A leucine on one strand of the target, with two histidines nearby in the sequence, marked the spot where the starting nanobody's CDR1 and CDR3 both made contact. The target was an MSP domain-containing protein from Clostridium botulinum, possibly just one domain of it. Every structure and binding effect described here was computed, and none was measured.

Target sequence: MLTNVKCCCIKTMCPICAWGGNNLDPNPQLYLQITNSTNASIYFIIQYSLVKGTVTKKSPTFGYNKTERLIIPPRAQNVCYNVLTTSTIHSMLICHDSLLTPSRVCLRVIQTPDGLTCVPMMC

Starting nanobody: DVQLVESGGGLVQAGGSLGLSCAASGTLYHVFRTGWYRQAPGKQREMVATSILGVDIKYADSAKGRFTISRDNAKNTVYLQMNSLKPEDTAVYYCNYRSSYRSGKNRSYWGQGTQVTVSS

Folding the sequences together gives this model.
């Protein structure tokens, strides 16, 4: 029934209304969410551009089996993120990447023989 | 082959100001931390200011309120603005970049240093 913006509505009142069951969310909350599966304390930073300038957001530091999320505005451009640990004398970068478009990204930080790393997970 | 080049050092009277800059030549993959350190004669090198991505900024107690670290991403250049200088600030100042190298690996890069001398 719905294909885009909640067009269970009357067509004249919802010009971008699309039909499709619950496959469409007209205002999806986009975010970077990270779950810490390690004994290290971690945090992450997102950076992106809006019309009025560059925005930087930092998560709290969080430990084992905790999850943190930072919201990404749907109009953000040049979205990038950095995941860091504070468990050493110097902060260390665990992983980083950029997003072609704002999206939901869910990662888990795990310990491997080569050190800490980020792996994708289901949101 | 990455070289860090500091500039802006010199002789200044107490109470004066200097701006240091540090530019990187060559290719750095991803610089996530920048910093300024100093070493006075007969003393160990000490942290003055550090910045992780421009948001996690720390200063030594001796620098707070007088020094400001900043970065120009377009020029890949890091600055240290030093105001209200004191003779105790006399030292060789070094910049430091910390860059990711491969997944999970980081490297530190150091400049050769620039002399700052504050006369009374």
């Amino acid at each position: 029934m719905l294909t885009n913006v909640k067009c269970c509505c009357i067509k004249t009142m919802c010009p971008i209304c699309a039909w499709g069951g619950n496959n469409l969310d007209p205002n999806p909350q986009l975010y970077l969410q990270i779950t810490n599966s390690t004994n290290a304390s971690i945090y992450f930073i997102i950076q992106y551009s809006l019309v009025k300038g560059t925005v930087t957001k930092k998560s709290p530091t969080f430990g084992y089996n905790k999850t943190e999320r930072l919201i990404i505005p749907p109009r953000a451009q040049n979205v990038c993120y950095n995941v860091l640990t504070t468990s050493t004398i110097h902060s260390m970068l665990i992983c980083h990447d950029s997003l072609l478009t704002p999206s939901r990204v869910c990662l888990r930080v795990i310990q491997t023989p080569d050190g800490l790393t980020c792996v994708p997970m289901m949101c | 082959d990455v070289q860090l080049v500091e500039s802006g050092g010199g002789l200044v009277q107490a109470g004066g100001s200097l701006g240091l800059s540090c530019a990187a030549s060559g290719t750095l993959y991803h610089v996530f931390r920048t910093g300024w350190y100093r070493q006075a004669p007969g003393k160990q090198r000490e942290m003055v200011a550090t910045s992780i991505l421009g948001v996690d900024i720390k200063y030594a107690d001796s620098a707070k309120g007088r020094f400001t670290i900043s970065r120009d991403n377009a020029k890949n250049t890091v600055y240290l603005q030093m105001n209200s200088l004191k003779p105790e600030d006399t030292a060789v100042y070094y910049c430091n970049y910390r860059s990711s190298y491969r997944s999970g690996k980081n490297r530190s890069y150091w400049g050769q240093g620039t002399q700052v001398t504050v006369s009374s």

Numbering runs sequentially along each chain and follows no antibody scheme. That leucine, target L93, lay against binder F32 in CDR1, and its backbone hydrogen-bonded to binder N106 in CDR3. CDR2 covered strand residues of the target including Y43, I45 and L84. Each trial applied two edits to the baseline, the best design up to that point.

Trial 1 combined F32R and L53F. Binder F32 had packed against target L84 and L93, and binder L53 against target I45 and N82. The result was a large predicted loss, with no reliable binding pose. A charge among leucines and a rigid ring in CDR2 could each have spoiled the fit.

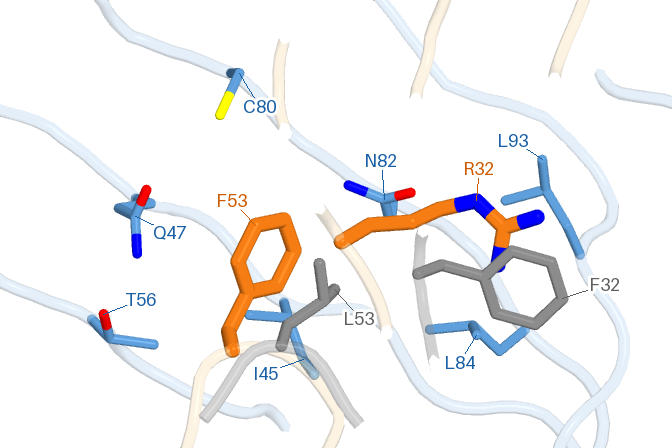
Binder edits F32R and L53F near target I45, N82, L84 and L93, with old side chains gray, new ones orange and target residues blue. The close-ups each come from a single predicted structure, whose polar contacts are dashed; the text goes by what most predictions agree on, which may be fewer bonds.

In trial 2, I52Y and L53H replaced the CDR2 side chains resting on target L84 and on target I45 and N82, respectively. Predicted affinity decreased sharply, and the nanobody could not be placed with confidence. Two partly polar rings may have suited this largely aliphatic patch poorly.

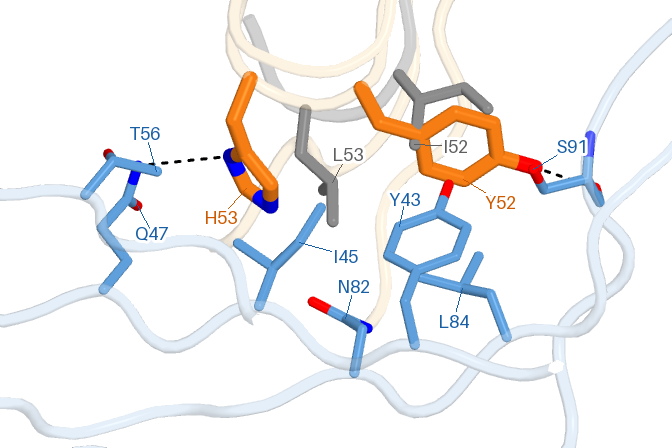
Binder edits I52Y and L53H beside target I45, N82 and L84.

Trial 3 made F32G and I52T, changing two residues that touched target L84, with F32 also reaching target L93. The variant badly underperformed in silico and had no dependable pose. Glycine removes the ring and threonine is smaller and more polar than isoleucine, so much of the nonpolar cover over L84 was probably gone.

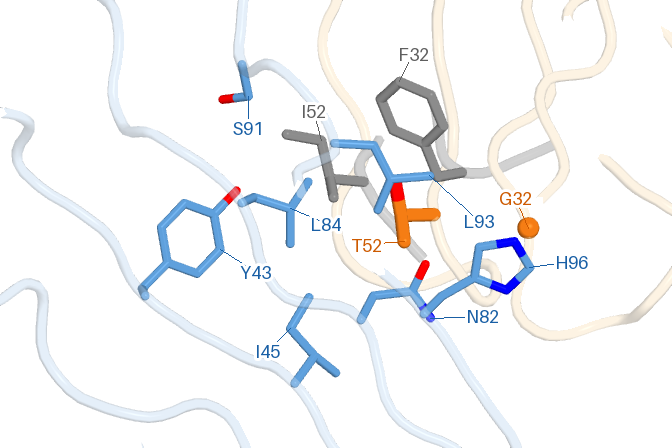
Binder edits F32G and I52T around target L84 and L93.

Trial 4 paired D56I with G104I. Binder D56 had a hydrogen bond to target Y43 and a salt bridge to target K58, while G104 only grazed target L93 and I94. The pair was predicted to strengthen binding and became the baseline. In a shifted pose, I56 packed on Y43 and K58, and I104 found no lasting partner. Binder K105 gained a hydrogen bond to the target's I94 backbone, and N106 now lay against target M92. Exposed polar pairs compete with water, so packing against a tyrosine ring and a lysine stem may have been worth more, although position 104 could also have contributed by reshaping CDR3.

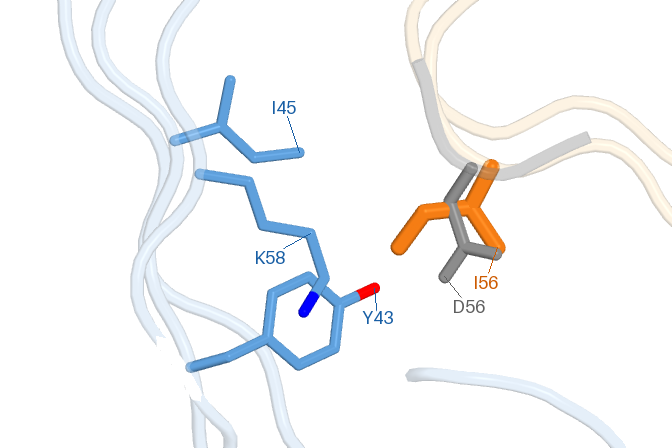
Binder edit D56I with target Y43, I45 and K58.

H30T and N106T made up trial 5. Binder H30 had hydrogen-bonded to target N82 and leaned on target H96, and N106 had packed on target M92 and L93 while bonding to the L93 backbone. A large predicted loss followed, without a credible pose. Threonine can form hydrogen bonds, but it may have been too short to reach these partners.

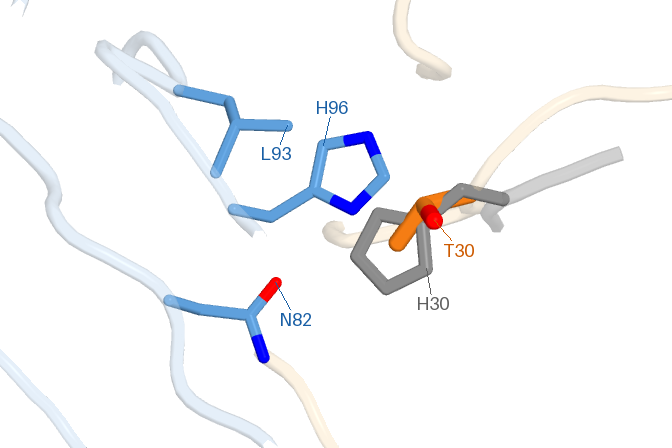
Binder edit H30T among target N82, L93 and H96.

Trial 6 tried H30Y at the same contact with target N82 and H96, along with R33I, where the arginine had packed on and hydrogen-bonded to target H90. Predicted affinity was essentially unchanged, and the baseline stayed. Y30 kept the bond to N82 and packed on N82, L93 and H96. I33 touched target S91, whose backbone gained a hydrogen bond from binder R98. Another ring with a polar group seemed able to do the histidine's job.

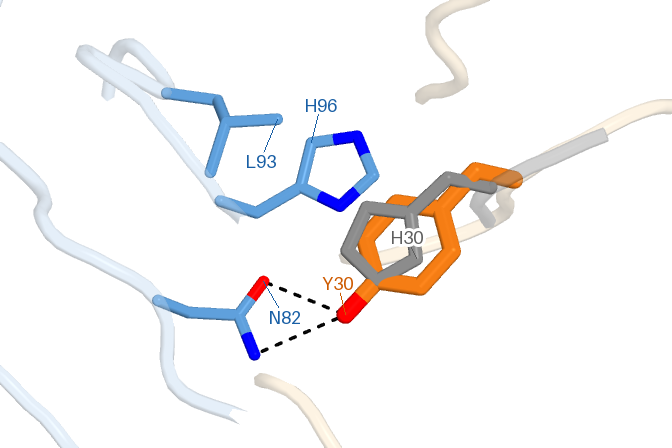
Binder edit H30Y next to target N82, L93 and H96.

In trial 7, H30S and F32M exchanged the CDR1 rings that had met target N82 and H96 and the nearby target leucines. This was predicted to weaken binding severely, and no trustworthy pose emerged. Serine kept polarity and methionine kept hydrophobicity, which suggests that ring shape mattered at one or both positions.

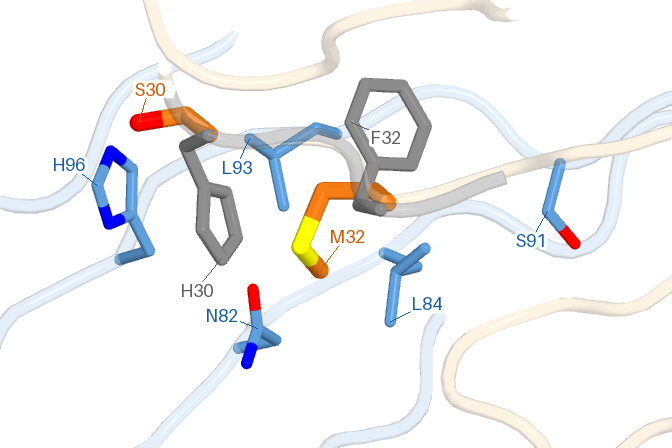
Binder edits H30S and F32M, laid onto the earlier design's pose, near target N82, L84, L93 and H96.

Trial 8 brought R33E and S100M. Binder R33 had engaged target H90, whereas S100 in CDR3 just brushed target L93 and H96. The variant outperformed the baseline in silico and replaced it. M100 lay along target L93, I94, C95 and H96, and E33 held no steady contact. Binder R98 bonded to the target's S91 backbone, while K105 lost its bond to target I94. The long, flexible methionine probably filled space that serine had left empty, and removing R33 may have freed R98, whose bond had also appeared with R33I.

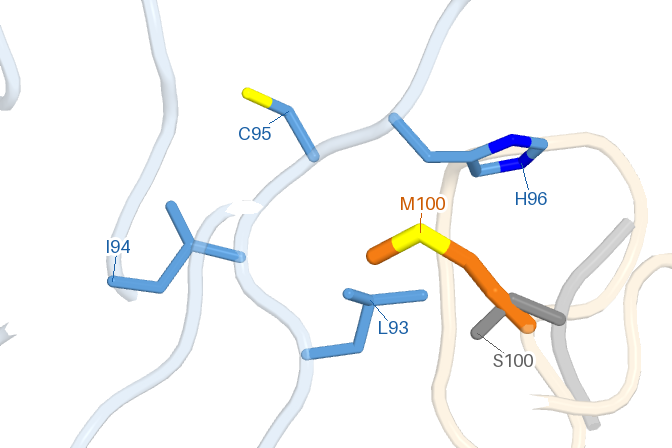
Binder edit S100M along target L93, I94, C95 and H96.

F32Y and R98N came together in trial 9. By then F32 packed only on target L93, and R98 held the target's S91 backbone. Predicted affinity decreased. Y32 packed on target M92 and L93, but N98 merely skimmed target H90, and binder N106 lost its packing on L93. Asparagine likely lacked the reach for the backbone bond, though the added hydroxyl at 32 may also have disturbed its neighbors.

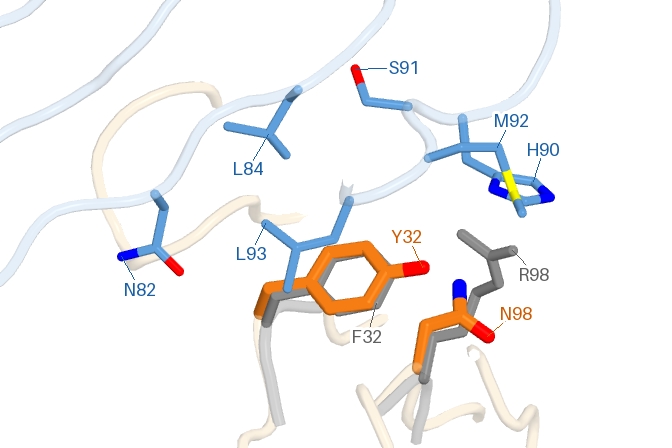
Binder edits F32Y and R98N near target H90, S91, M92 and L93.

Trial 10 introduced I52L and I104R. Binder I52 now made only glancing contact with target Y43, L84 and S91, and I104 had no stable partner. The outcome was a predicted gain, and both edits were carried forward. L52 packed on L84, R104 stayed free of steady contact, and binder I56 came away from target K58. Leucine branches one carbon farther out than isoleucine, which plausibly brought its methyl groups onto L84, but the arginine's share could not be separated.

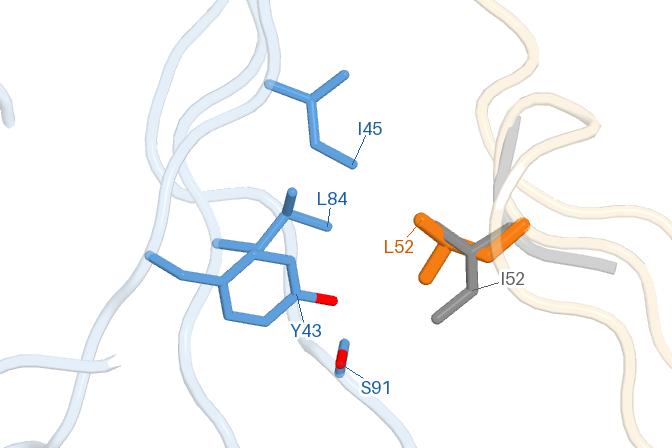
Binder edit I52L facing target Y43, I45, L84 and S91.

Trial 11 applied L52F and M100I to the residues lying on target L84 and on the target strand from L93 to H96. It underperformed by a wide margin in silico, leaving the pose unresolved. Both replacements were hydrophobic, so shape was the likelier problem: phenylalanine is bulkier than leucine, and isoleucine shorter and stiffer than methionine.

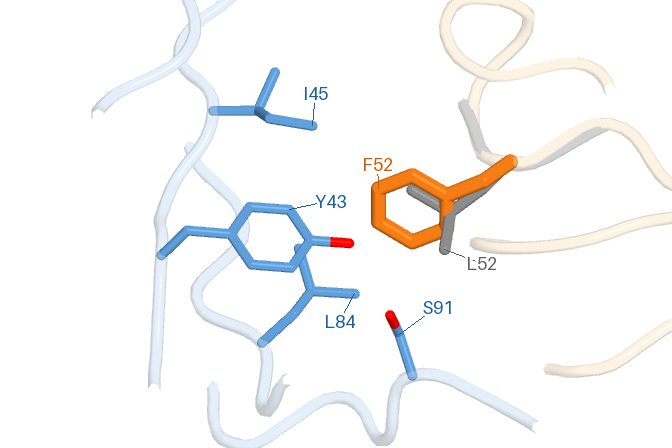
Binder edit L52F, laid onto the earlier design's pose, by target Y43, I45 and L84.

In trial 12 the edits were I56L and R98L. Binder I56 had rested on target Y43, and R98 had packed on target H90 while bonding to the target's S91 backbone. They were predicted to weaken binding. L56 packed on target K58 instead, and L98 hardly reached H90 or S91. A leucine side chain cannot donate a hydrogen bond, so losing that bond, the Y43 contact or both could explain the decline.

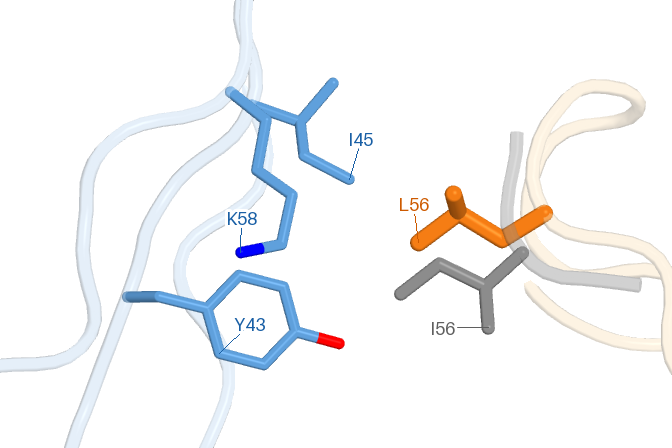
Binder edit I56L with target Y43, I45 and K58.

Trial 13 joined F32P, at the ring on target L93, with R102K, at a CDR3 residue lacking steady target contact. Predicted affinity decreased steeply. Neither new residue held on to the target, and the pose moved. Binder E33 gained a hydrogen bond to target H90, but R98 lost its bond to target S91, and N106 its packing on target M92 and L93. Proline, which removes the aromatic ring and constrains the backbone, was the more likely cause.

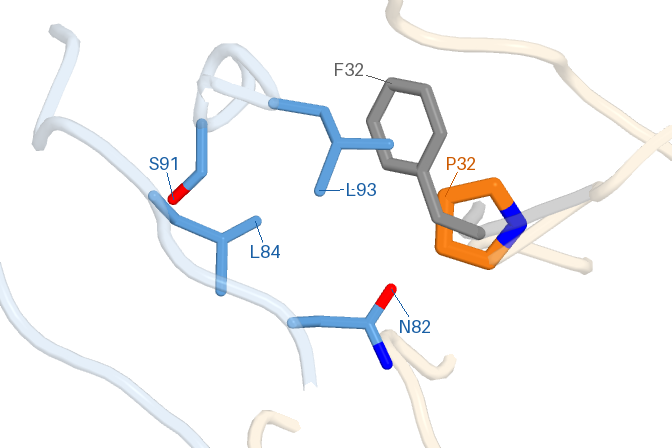
Binder edit F32P near target L84, S91 and L93.

L52E and R98K, in trial 14, altered the contacts with target L84 and with target H90 and S91. The predicted loss was large, and no convincing pose remained. Burying a carboxylate against leucine would be costly, and lysine keeps arginine's charge without its flat, hydrogen-bonding guanidinium group.

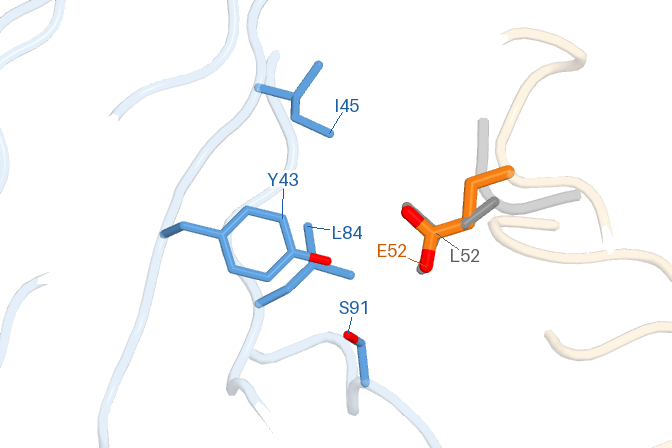
Binder edit L52E, laid onto the earlier design's pose, near target Y43, L84 and S91.

Trial 15 restored two starting residues through L52I and M100S, where the baseline packed on target L84 and target L93 through H96. The variant underperformed in silico. The pose shifted and binder I56 regained target K58, but I52 and S100 returned to marginal contacts. Since E33 and R104 were still present, this supported a real contribution from L52, M100 or both.

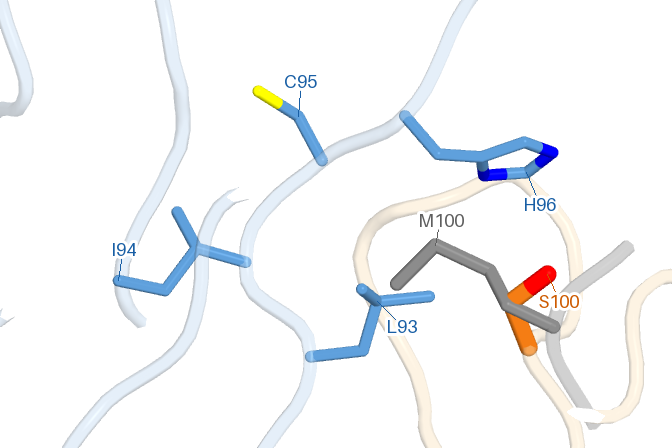
Binder edit M100S beside target L93, I94, C95 and H96.

Trial 16 placed tyrosines by F32Y and L52Y, where the old residues touched target L93 and L84, respectively. The pair was predicted to weaken binding greatly and gave no reliable pose. Y32 had allowed a pose in trial 9, whereas every variant with a ring at 52 had lacked one, pointing to crowding at 52.

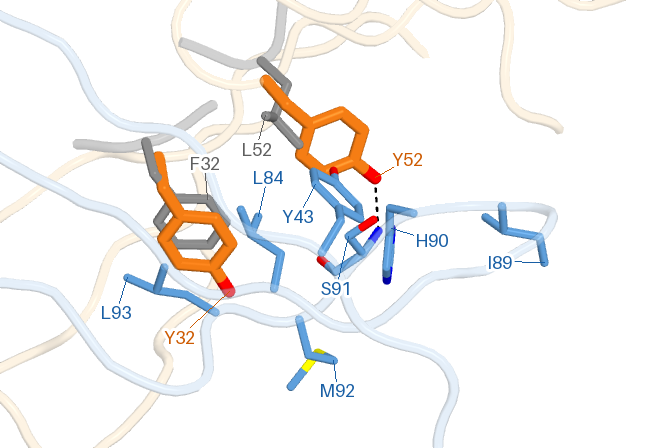
Binder edits F32Y and L52Y near target Y43, L84, M92 and L93.

In trial 17, E33D and V55A shortened a residue that scarcely met target H90 and another that packed on target I45 and T56. A predicted loss resulted. D33 had no steady contact, and A55 kept only target T56. As the pose shifted, binder I56 left target Y43 for target I45 and K58, and binder Y37 met H90. The missing valine methyl groups may have let CDR2 slide into a poorer fit.

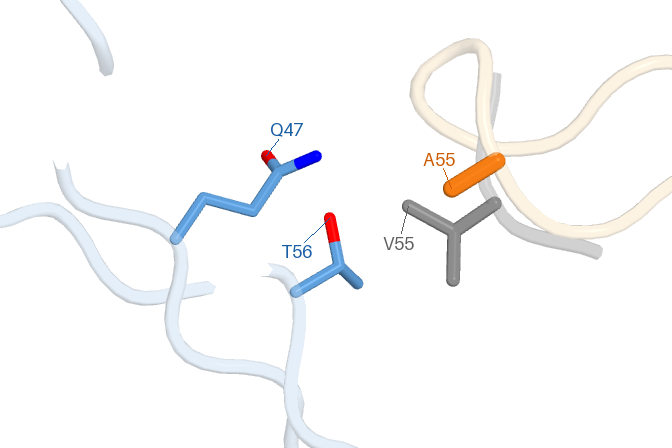
Binder edit V55A near target Q47 and T56, with the old binder laid onto the new pose.

Trial 18 enlarged two side chains with V55L and M100W. Binder V55 had covered target I45 and T56, and M100 the target stretch from L93 to H96. Predicted affinity decreased markedly. Both new residues kept the same partners, the pose shifted, and binder I56 added packing on target K58. These contacts did not explain the loss, though strain from the extra bulk was possible.

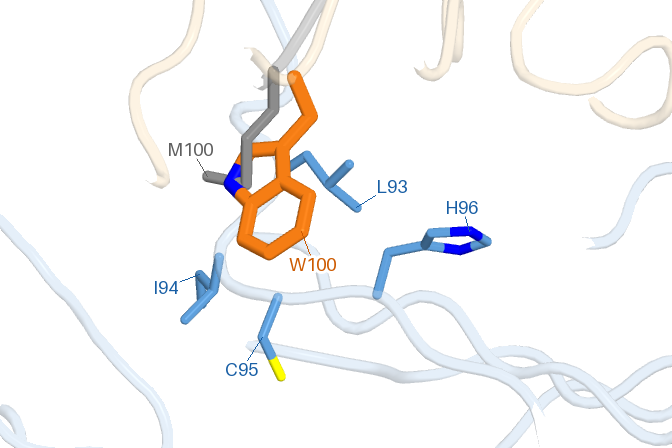
Binder edit M100W along target L93, I94, C95 and H96, with the old binder laid onto the new pose.

The best design overall came from trial 10 and differed from the start by R33E, I52L, D56I, S100M and G104R. It far outperformed the starting nanobody in silico, with a confidently modelled interface.

Final nanobody: DVQLVESGGGLVQAGGSLGLSCAASGTLYHVFETGWYRQAPGKQREMVATSLLGVIIKYADSAKGRFTISRDNAKNTVYLQMNSLKPEDTAVYYCNYRSMYRSRKNRSYWGQGTQVTVSS

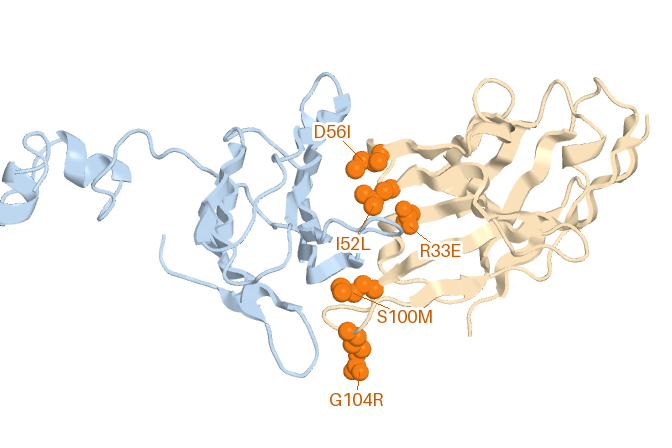
The whole final complex, with the target pale blue, the binder pale orange and side chains that differ from the start as orange spheres.

For this target, the predictions favored closely fitted nonpolar side chains across the strands, supported by hydrogen bonds, several of them to the target's backbone. Around target L93, they favored phenylalanine at binder 32, a flexible methionine at 100 reaching along to target H96, and asparagine at 106 bonding to the L93 backbone. Binder 30 suited a polar ring, histidine or tyrosine, against target N82 and H96. Binder 98 suited arginine, long enough to lie on target H90 and reach the target's S91 backbone.

In CDR2, the preferred residues were moderate in size and aliphatic: L52 on target L84, L53 on target I45 and N82 with its backbone bonded to target Q47, V55 on target I45 and T56, and I56 on target Y43. Binder positions 33 and 104 needed no firm contact. Because edits came in pairs, each individual preference remains an inference. The predictions argued against rings or polar groups at 52 and 53, losing the ring at 30 or 32, shortening 98, and changing the size of 55 or 100 once they fitted.